The target is UPF0235 protein ENN85_05620, from Methanomicrobiales.

Target sequence: MFAQAIQEDETGAIISLDVSPGARKDRFPAGYNEWRKSISCQIRAPPVEGKANKAIQAAVASALGVPKADVAIISGATSSQKRVRIEMMTKDEVIARLSPAFAPGHAP

Starting minibinder sequence: SEEEEEFEYYALQYAINNLYRDIIEMAAEYGPEMARVGLELGSKLKSAISAGASEEEALRVLDSFKSIFAEKGLEDLFNNIRSQIEQLYDAYA

All structures and binding outcomes here are computed predictions rather than measurements.

With the starting minibinder as the parent, the first variant combines p.Tyr14Phe, p.Glu29His and p.Tyr92Ser. Predicted binding is greatly reduced. In the parent, Tyr14 hydrogen-bonds to target Ser79, Glu29 grazes target Trp35, and Tyr92 lies against the target's Ser20 to Ala23 stretch. The variant loses a hydroxyl at 14 and a ring at 92, but cannot be placed reliably on the target, so its new contacts are unknown.

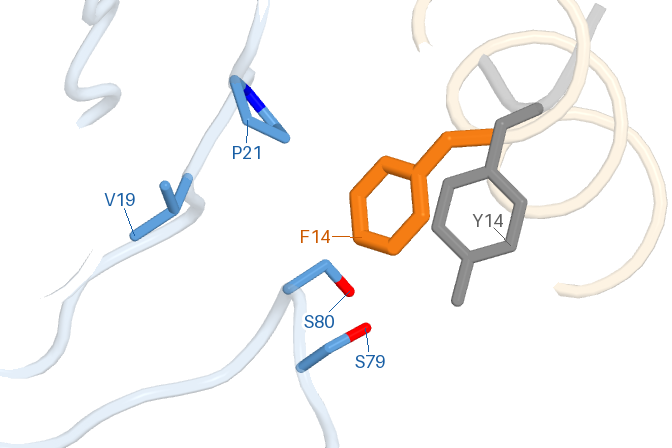
The p.Tyr14Phe site, with the old side chain gray, the new one orange, and target Val19, Pro21, Ser79 and Ser80 blue. Each close-up shows one of several predicted models, with close polar atoms joined by dashes; the description keeps to bonds found in a majority of the models.

Combining p.Phe7Glu, p.Asp22Arg and p.Glu29Arg also sharply reduces predicted binding, leaving no dependable bound structure. The parent's Phe7 rests on target Pro21, Gly22, Pro46 and Pro47, and its Asp22 forms a salt bridge with target Arg36. A carboxylate among prolines and a positive charge facing an arginine are both plausible liabilities.

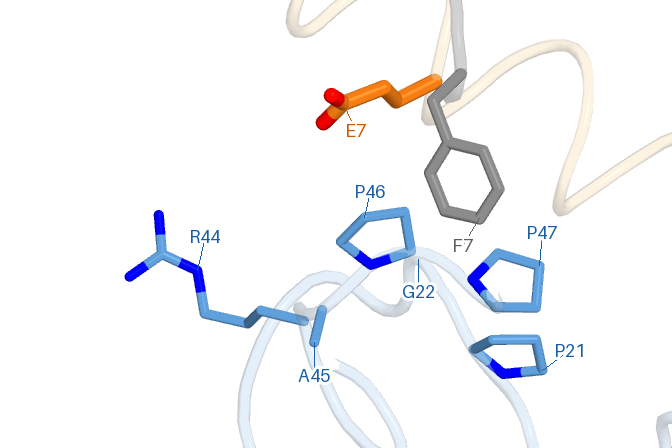
The p.Phe7Glu site, overlaid on the parent's pose, with target Pro21, Gly22, Pro46 and Pro47.

With p.Glu8Lys, p.Asp22Thr and p.Ser83Asn, predicted binding is greatly reduced. Binder Thr22 touches target Trp35 and hydrogen-bonds to target Arg36, but the charge pairing is gone, which may be the main cost. Lys8 only brushes target Gly22. A new hydrogen bond from Asn83 to the target's Tyr32 backbone and a salt bridge from binder Asp90 to target Arg24 do not rescue the variant.

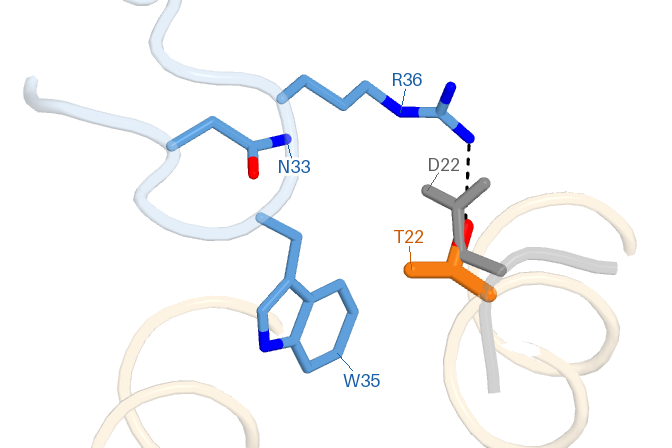
The p.Asp22Thr mutation beside target Asn33, Trp35 and Arg36.

The next variant carries p.Ala11Val, p.Asp22Arg and p.Asn80Asp, and predicted binding falls steeply. Binder Arg22 pairs with target Asp18 but sits near target Arg36, where repulsion is likely. Asp80 loses the asparagine's hydrogen bond to the target's Glu34 backbone, while Val11 stays on target Gly22. Binder Gln87 also loses its bond to the target's Tyr32 backbone, so several things may contribute.

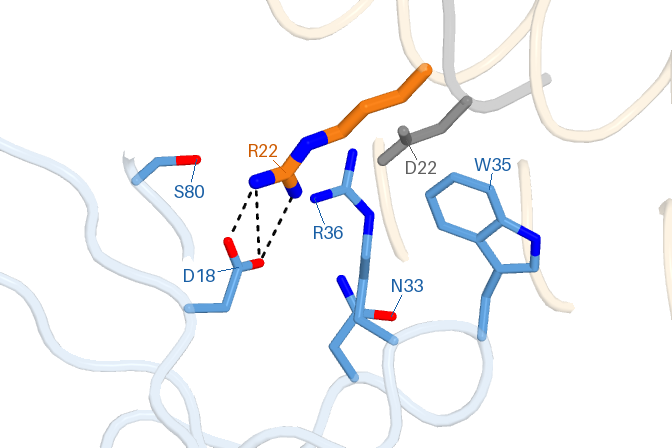
The p.Asp22Arg mutation with target Asp18, Trp35 and Arg36.

On its own, p.Tyr92Ser greatly reduces predicted binding, and no reliable complex emerges. The parent's Tyr92 covers target Ser20, Gly22 and Ala23 and hydrogen-bonds to the target's Pro21 backbone. Serine is probably too short to do the same. This mutation alone could account for the first variant's result.

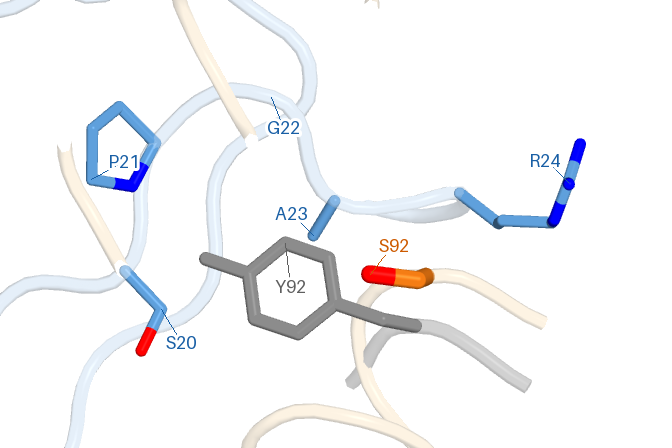
The p.Tyr92Ser mutation against target Ser20 through Arg24.

Still on the starting design, p.Glu8Arg, p.Ala11Gly and p.Asn80Ile together improve predicted binding, and this variant becomes the parent. Ile80 trades a hydrogen bond for packing against target Glu34, Arg8 gains contact with target Arg24 despite their like charges, and Gly11 keeps only faint contact with target Pro21 and Gly22. Binder Phe7 leaves target Gly22 and Pro47, while binder Glu4 gains a salt bridge to target Arg44. That bridge may help, but no single mutation can be credited.

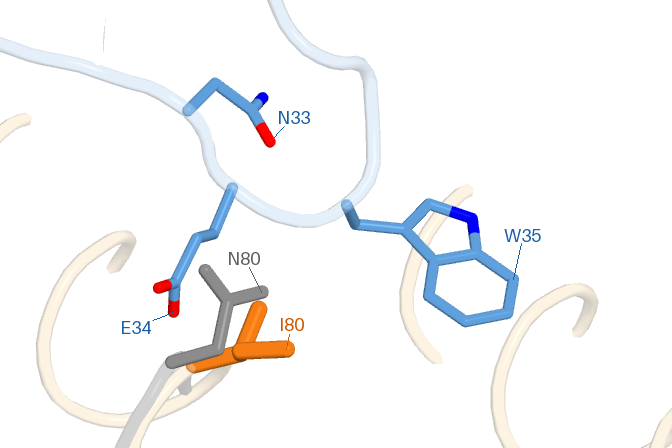
The p.Asn80Ile mutation next to target Asn33, Glu34 and Trp35.

Adding p.Asp22Glu, p.Met26Gln and p.Ile80Met strongly reduces predicted binding. Glu22 keeps the salt bridge to target Arg36, and all three new side chains contact target Trp35, as do binder Leu77 and Ile81. The contacts do not explain the drop, though a polar glutamine may suit the indole ring less well than methionine.

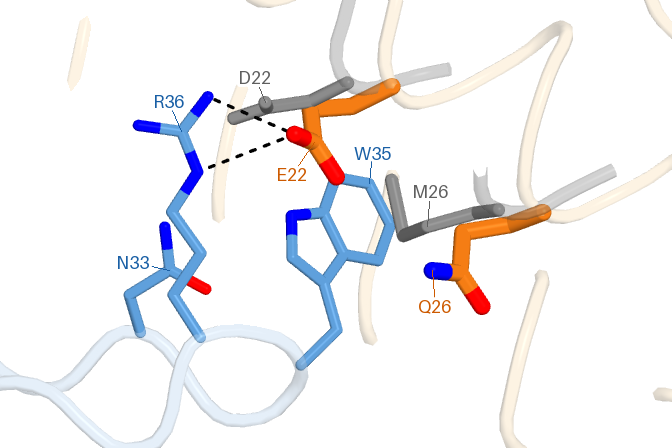
The p.Asp22Glu and p.Met26Gln mutations around target Asn33, Trp35 and Arg36.

Predicted binding is improved by p.Tyr14Met alone, which is carried forward. In the outgoing parent, Tyr14 contacts target Pro21, Ser79 and Ser80 and hydrogen-bonds to both serine backbones. Met14 instead settles against target Pro21 and Pro47. A flexible nonpolar chain seems to fit those rings well enough to outweigh the lost hydrogen bonds, including one from binder Gln84 to target Asn33.

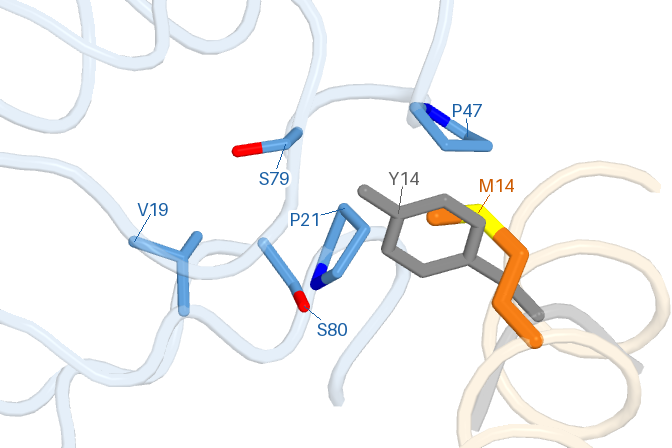
The p.Tyr14Met mutation among target Pro21, Pro47, Ser79 and Ser80.

The single mutation p.Phe7Met reduces predicted binding. Both side chains rest on target Pro46, so the contacts give no clear reason. What helps at binder position 14 evidently does not transfer to every site facing a proline.

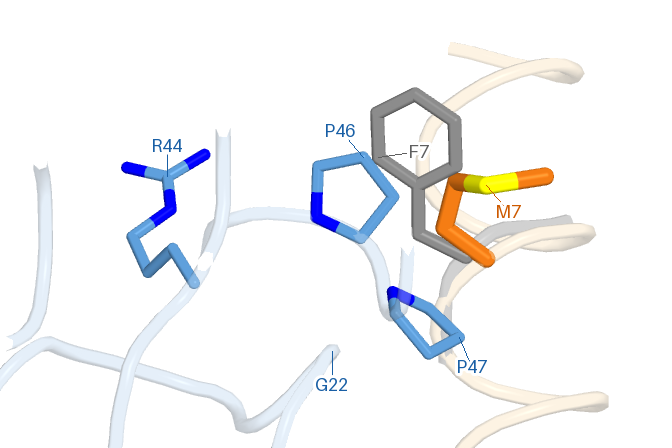
The p.Phe7Met mutation near target Gly22, Arg44, Pro46 and Pro47.

A variant with p.Met26Tyr, p.Ala91Leu and p.Tyr92Ser has greatly reduced predicted binding and no trustworthy placement on the target. In the parent, Met26 contacts target Trp35, while Ala91 touches target Gln42 and bonds backbone to backbone with target Arg24. Since p.Tyr92Ser is already so damaging in the starting design, this says little about the two larger side chains.

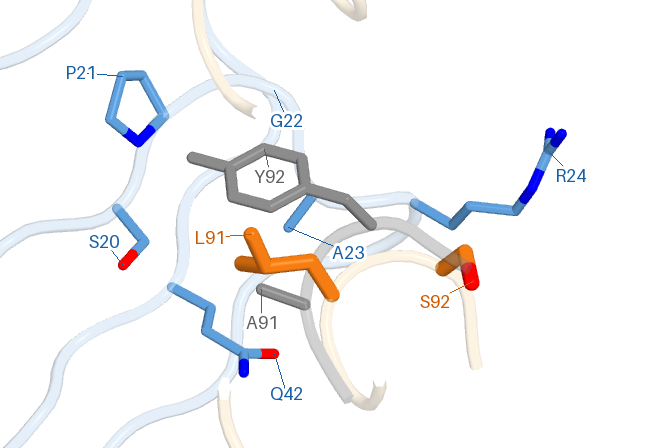
The p.Ala91Leu and p.Tyr92Ser mutations with target Ser20 through Arg24 and Gln42.

Together, p.Glu4Asp, p.Phe7Leu and p.Arg8Ser reduce predicted binding. Asp4 loses the salt bridge to target Arg44, and Ser8 gives up target Arg24, only skimming target Gly22. Leu7 stays on target Pro46, and binder Tyr10 picks up target Pro47. The lost arginine contacts are a reasonable explanation, though the leucine may also matter.

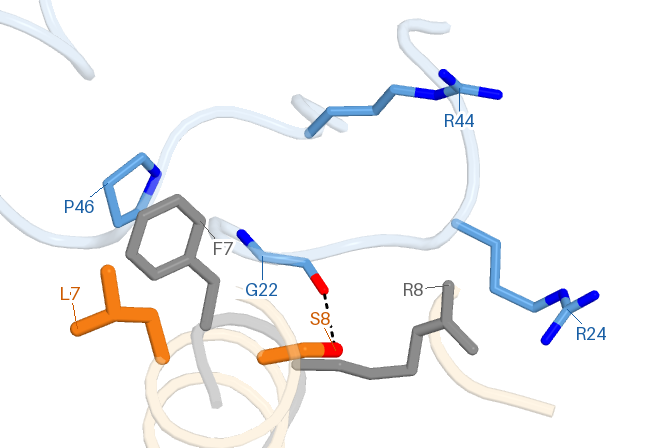
The p.Phe7Leu and p.Arg8Ser mutations with target Gly22, Arg24, Arg44 and Pro46.

With p.Phe7Tyr, p.Lys46Glu and p.Ala93Asp, predicted binding is essentially unchanged, and the parent stays. Tyr7 keeps a ring on target Pro46, binder position 46 has no steady target contact either way, and Asp93 retains the hydrogen bond from its backbone to target Arg24.

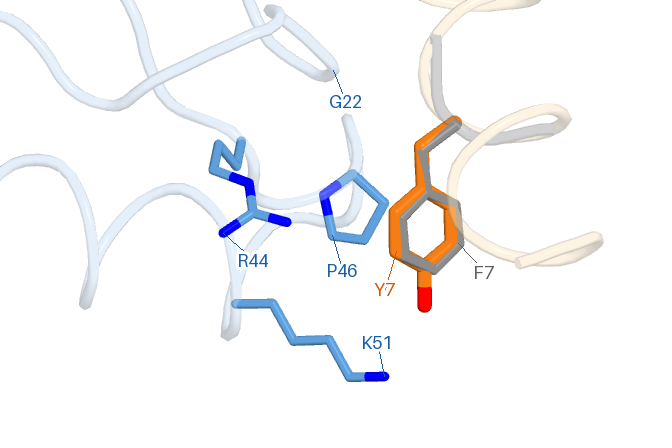
The p.Phe7Tyr mutation beside target Arg44, Pro46 and Lys51.

Taken alone, p.Ala93Asn also leaves predicted binding about unchanged and is not kept. This terminal binder residue bonds to target Arg24 through its backbone before and after, which probably explains why the swap is tolerated.

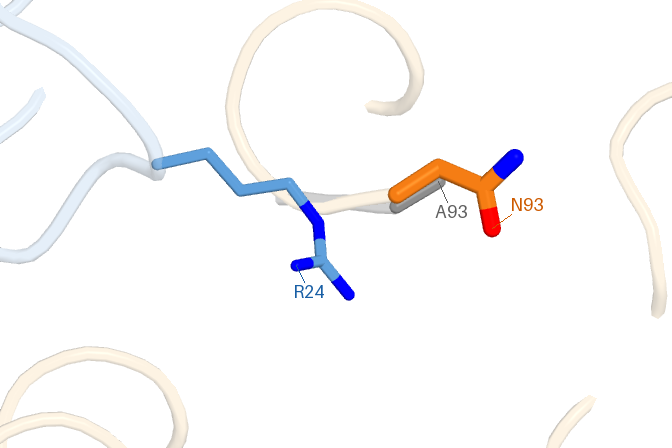
The p.Ala93Asn mutation next to target Arg24.

The combination of p.Gln84Asn, p.Gln87Asn and p.Ala93Met reduces predicted binding. The parent's Gln87 lies on target Gly31 and hydrogen-bonds to the target's Ser40 and Tyr32 backbone. Asn87, one methylene shorter, apparently cannot reach far enough to do so. Met93 also loses the bond to target Arg24, and Asn84 remains marginal at target Asn33, so the cost may be shared.

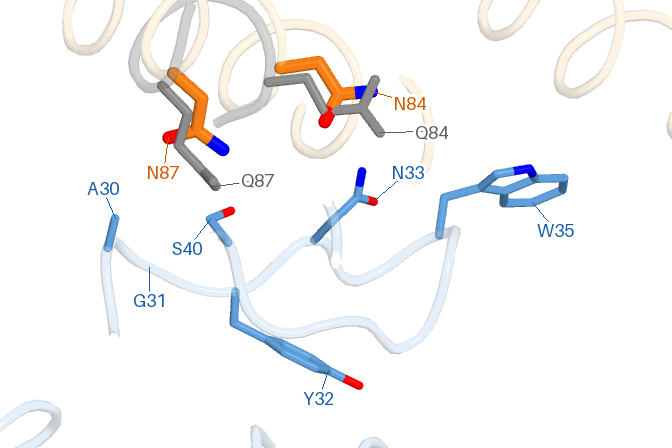
The p.Gln87Asn and p.Gln84Asn mutations with target Gly31, Tyr32, Asn33 and Ser40.

Introducing p.Glu4Asp, p.Phe7Glu and p.Asn18His greatly reduces predicted binding. Here Asp4 keeps the salt bridge to target Arg44, so the shorter acid can reach. The likelier problems are Glu7, which puts a charge against target Pro46, and His18, which loses the asparagine's hydrogen bond to target Ser80.

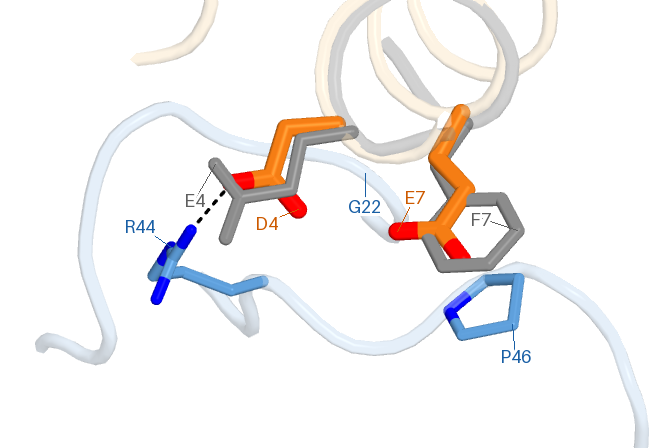
The p.Phe7Glu and p.Glu4Asp mutations near target Gly22, Arg44 and Pro46.

With p.Gln84Phe alone, predicted binding is reduced. The parent's Gln84 only grazes target Asn33 and Trp35, whereas Phe84 packs against both, so more contact is not automatically better. The site may prefer an amide, which can hydrogen-bond to target Asn33, as Gln84 does in some earlier models.

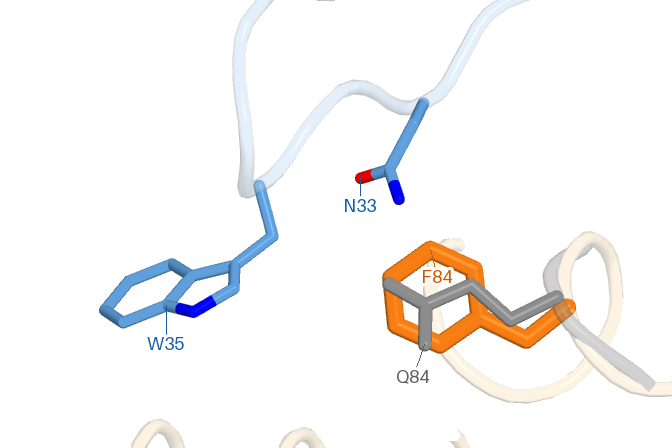
The p.Gln84Phe mutation beside target Asn33 and Trp35.

A variant carrying p.Phe7Asn, p.Ala15Lys and p.Glu57Gln improves predicted binding and becomes the parent. Where Ala15 has no steady contact, Lys15 forms a salt bridge with target Asp18, hydrogen-bonds to the target's Val19 backbone, and lies along target Val19 and Ser20. Asn7 stays on target Pro46, Gln57 is off the interface, and binder Gln84 regains its bond to target Asn33. The lysine is the likeliest contributor, though it is not tested alone.

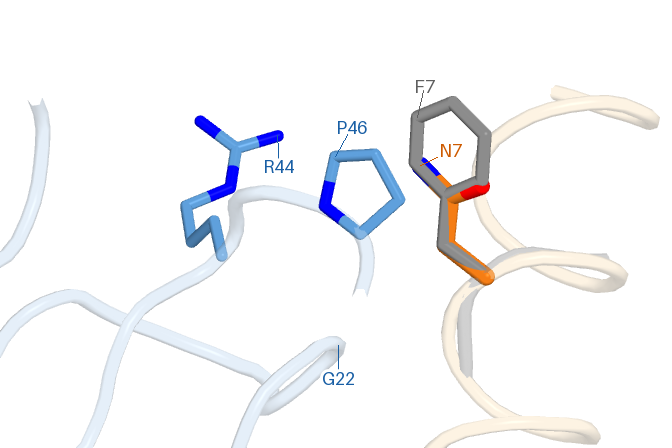
The p.Phe7Asn mutation with target Gly22, Arg44 and Pro46.

Applying p.Lys15Ala, p.Ala27Leu and p.Arg36Glu to that parent reduces predicted binding. Ala15 loses the lysine's contacts with target Asp18, Val19 and Ser20. Binder positions 27 and 36 make no steady target contact before or after, which supports a role for Lys15, although effects on the binder's own fold cannot be excluded.

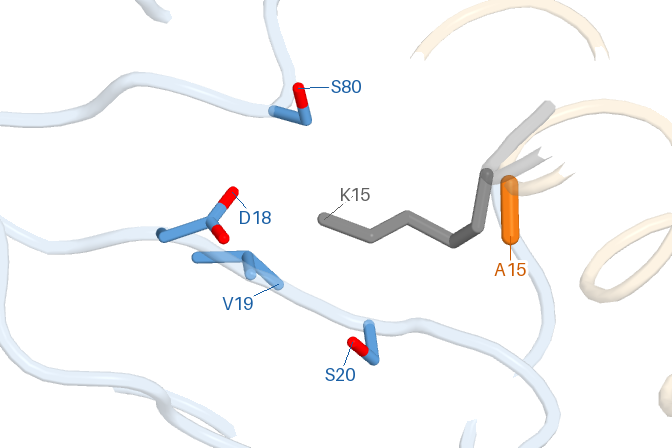
The p.Lys15Ala mutation facing target Asp18, Val19, Ser20 and Ser80.

The best design overall therefore carries p.Phe7Asn, p.Glu8Arg, p.Ala11Gly, p.Tyr14Met, p.Ala15Lys, p.Glu57Gln and p.Asn80Ile. Its predicted binding is greatly improved over the start, and its interface is modelled with confidence.

Final sequence: SEEEEENRYYGLQMKINNLYRDIIEMAAEYGPEMARVGLELGSKLKSAISAGASEEQALRVLDSFKSIFAEKGLEDLFNIIRSQIEQLYDAYA

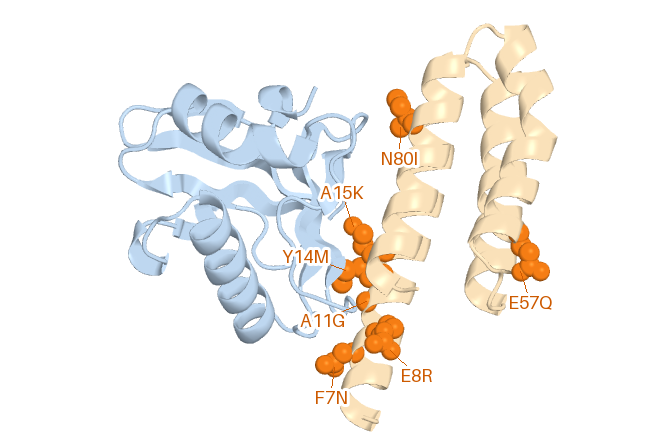
The whole final complex, with the target pale blue, the binder pale orange, and side chains that differ from the start as orange spheres.

Against this target, the predictions favor an interface built on the binder's first and fourth helices. On the first, they favor methionine at 14 against target Pro21 and Pro47. Less directly, from combined mutations, they favor lysine at 15 for target Asp18, an acid at 4 for target Arg44, and asparagine at 18 for target Ser80. Binder Asp22, Glu25 and Met26 meet target Trp35, with the acids also pairing with target Arg36, although position 25 is never varied. Position 7 follows no simple rule: phenylalanine, tyrosine and asparagine all appear in designs that fare well, while methionine is unfavorable.

On the fourth helix, the clearest predicted preference is for Tyr92 over a small serine against target Ser20 to Ala23. The favored design also has isoleucine at 80 on target Glu34, and glutamines at 84 and 87 long enough to hydrogen-bond to target Asn33, Tyr32 and Ser40. Its Asp90 pairs with target Arg27, and its backbone from 91 to 93 holds target Arg24. The predictions argue against serine at 92 and phenylalanine at 84 and, with less certainty, against glutamate at 7, replacing Asp22, or shortening Lys15 or Gln87.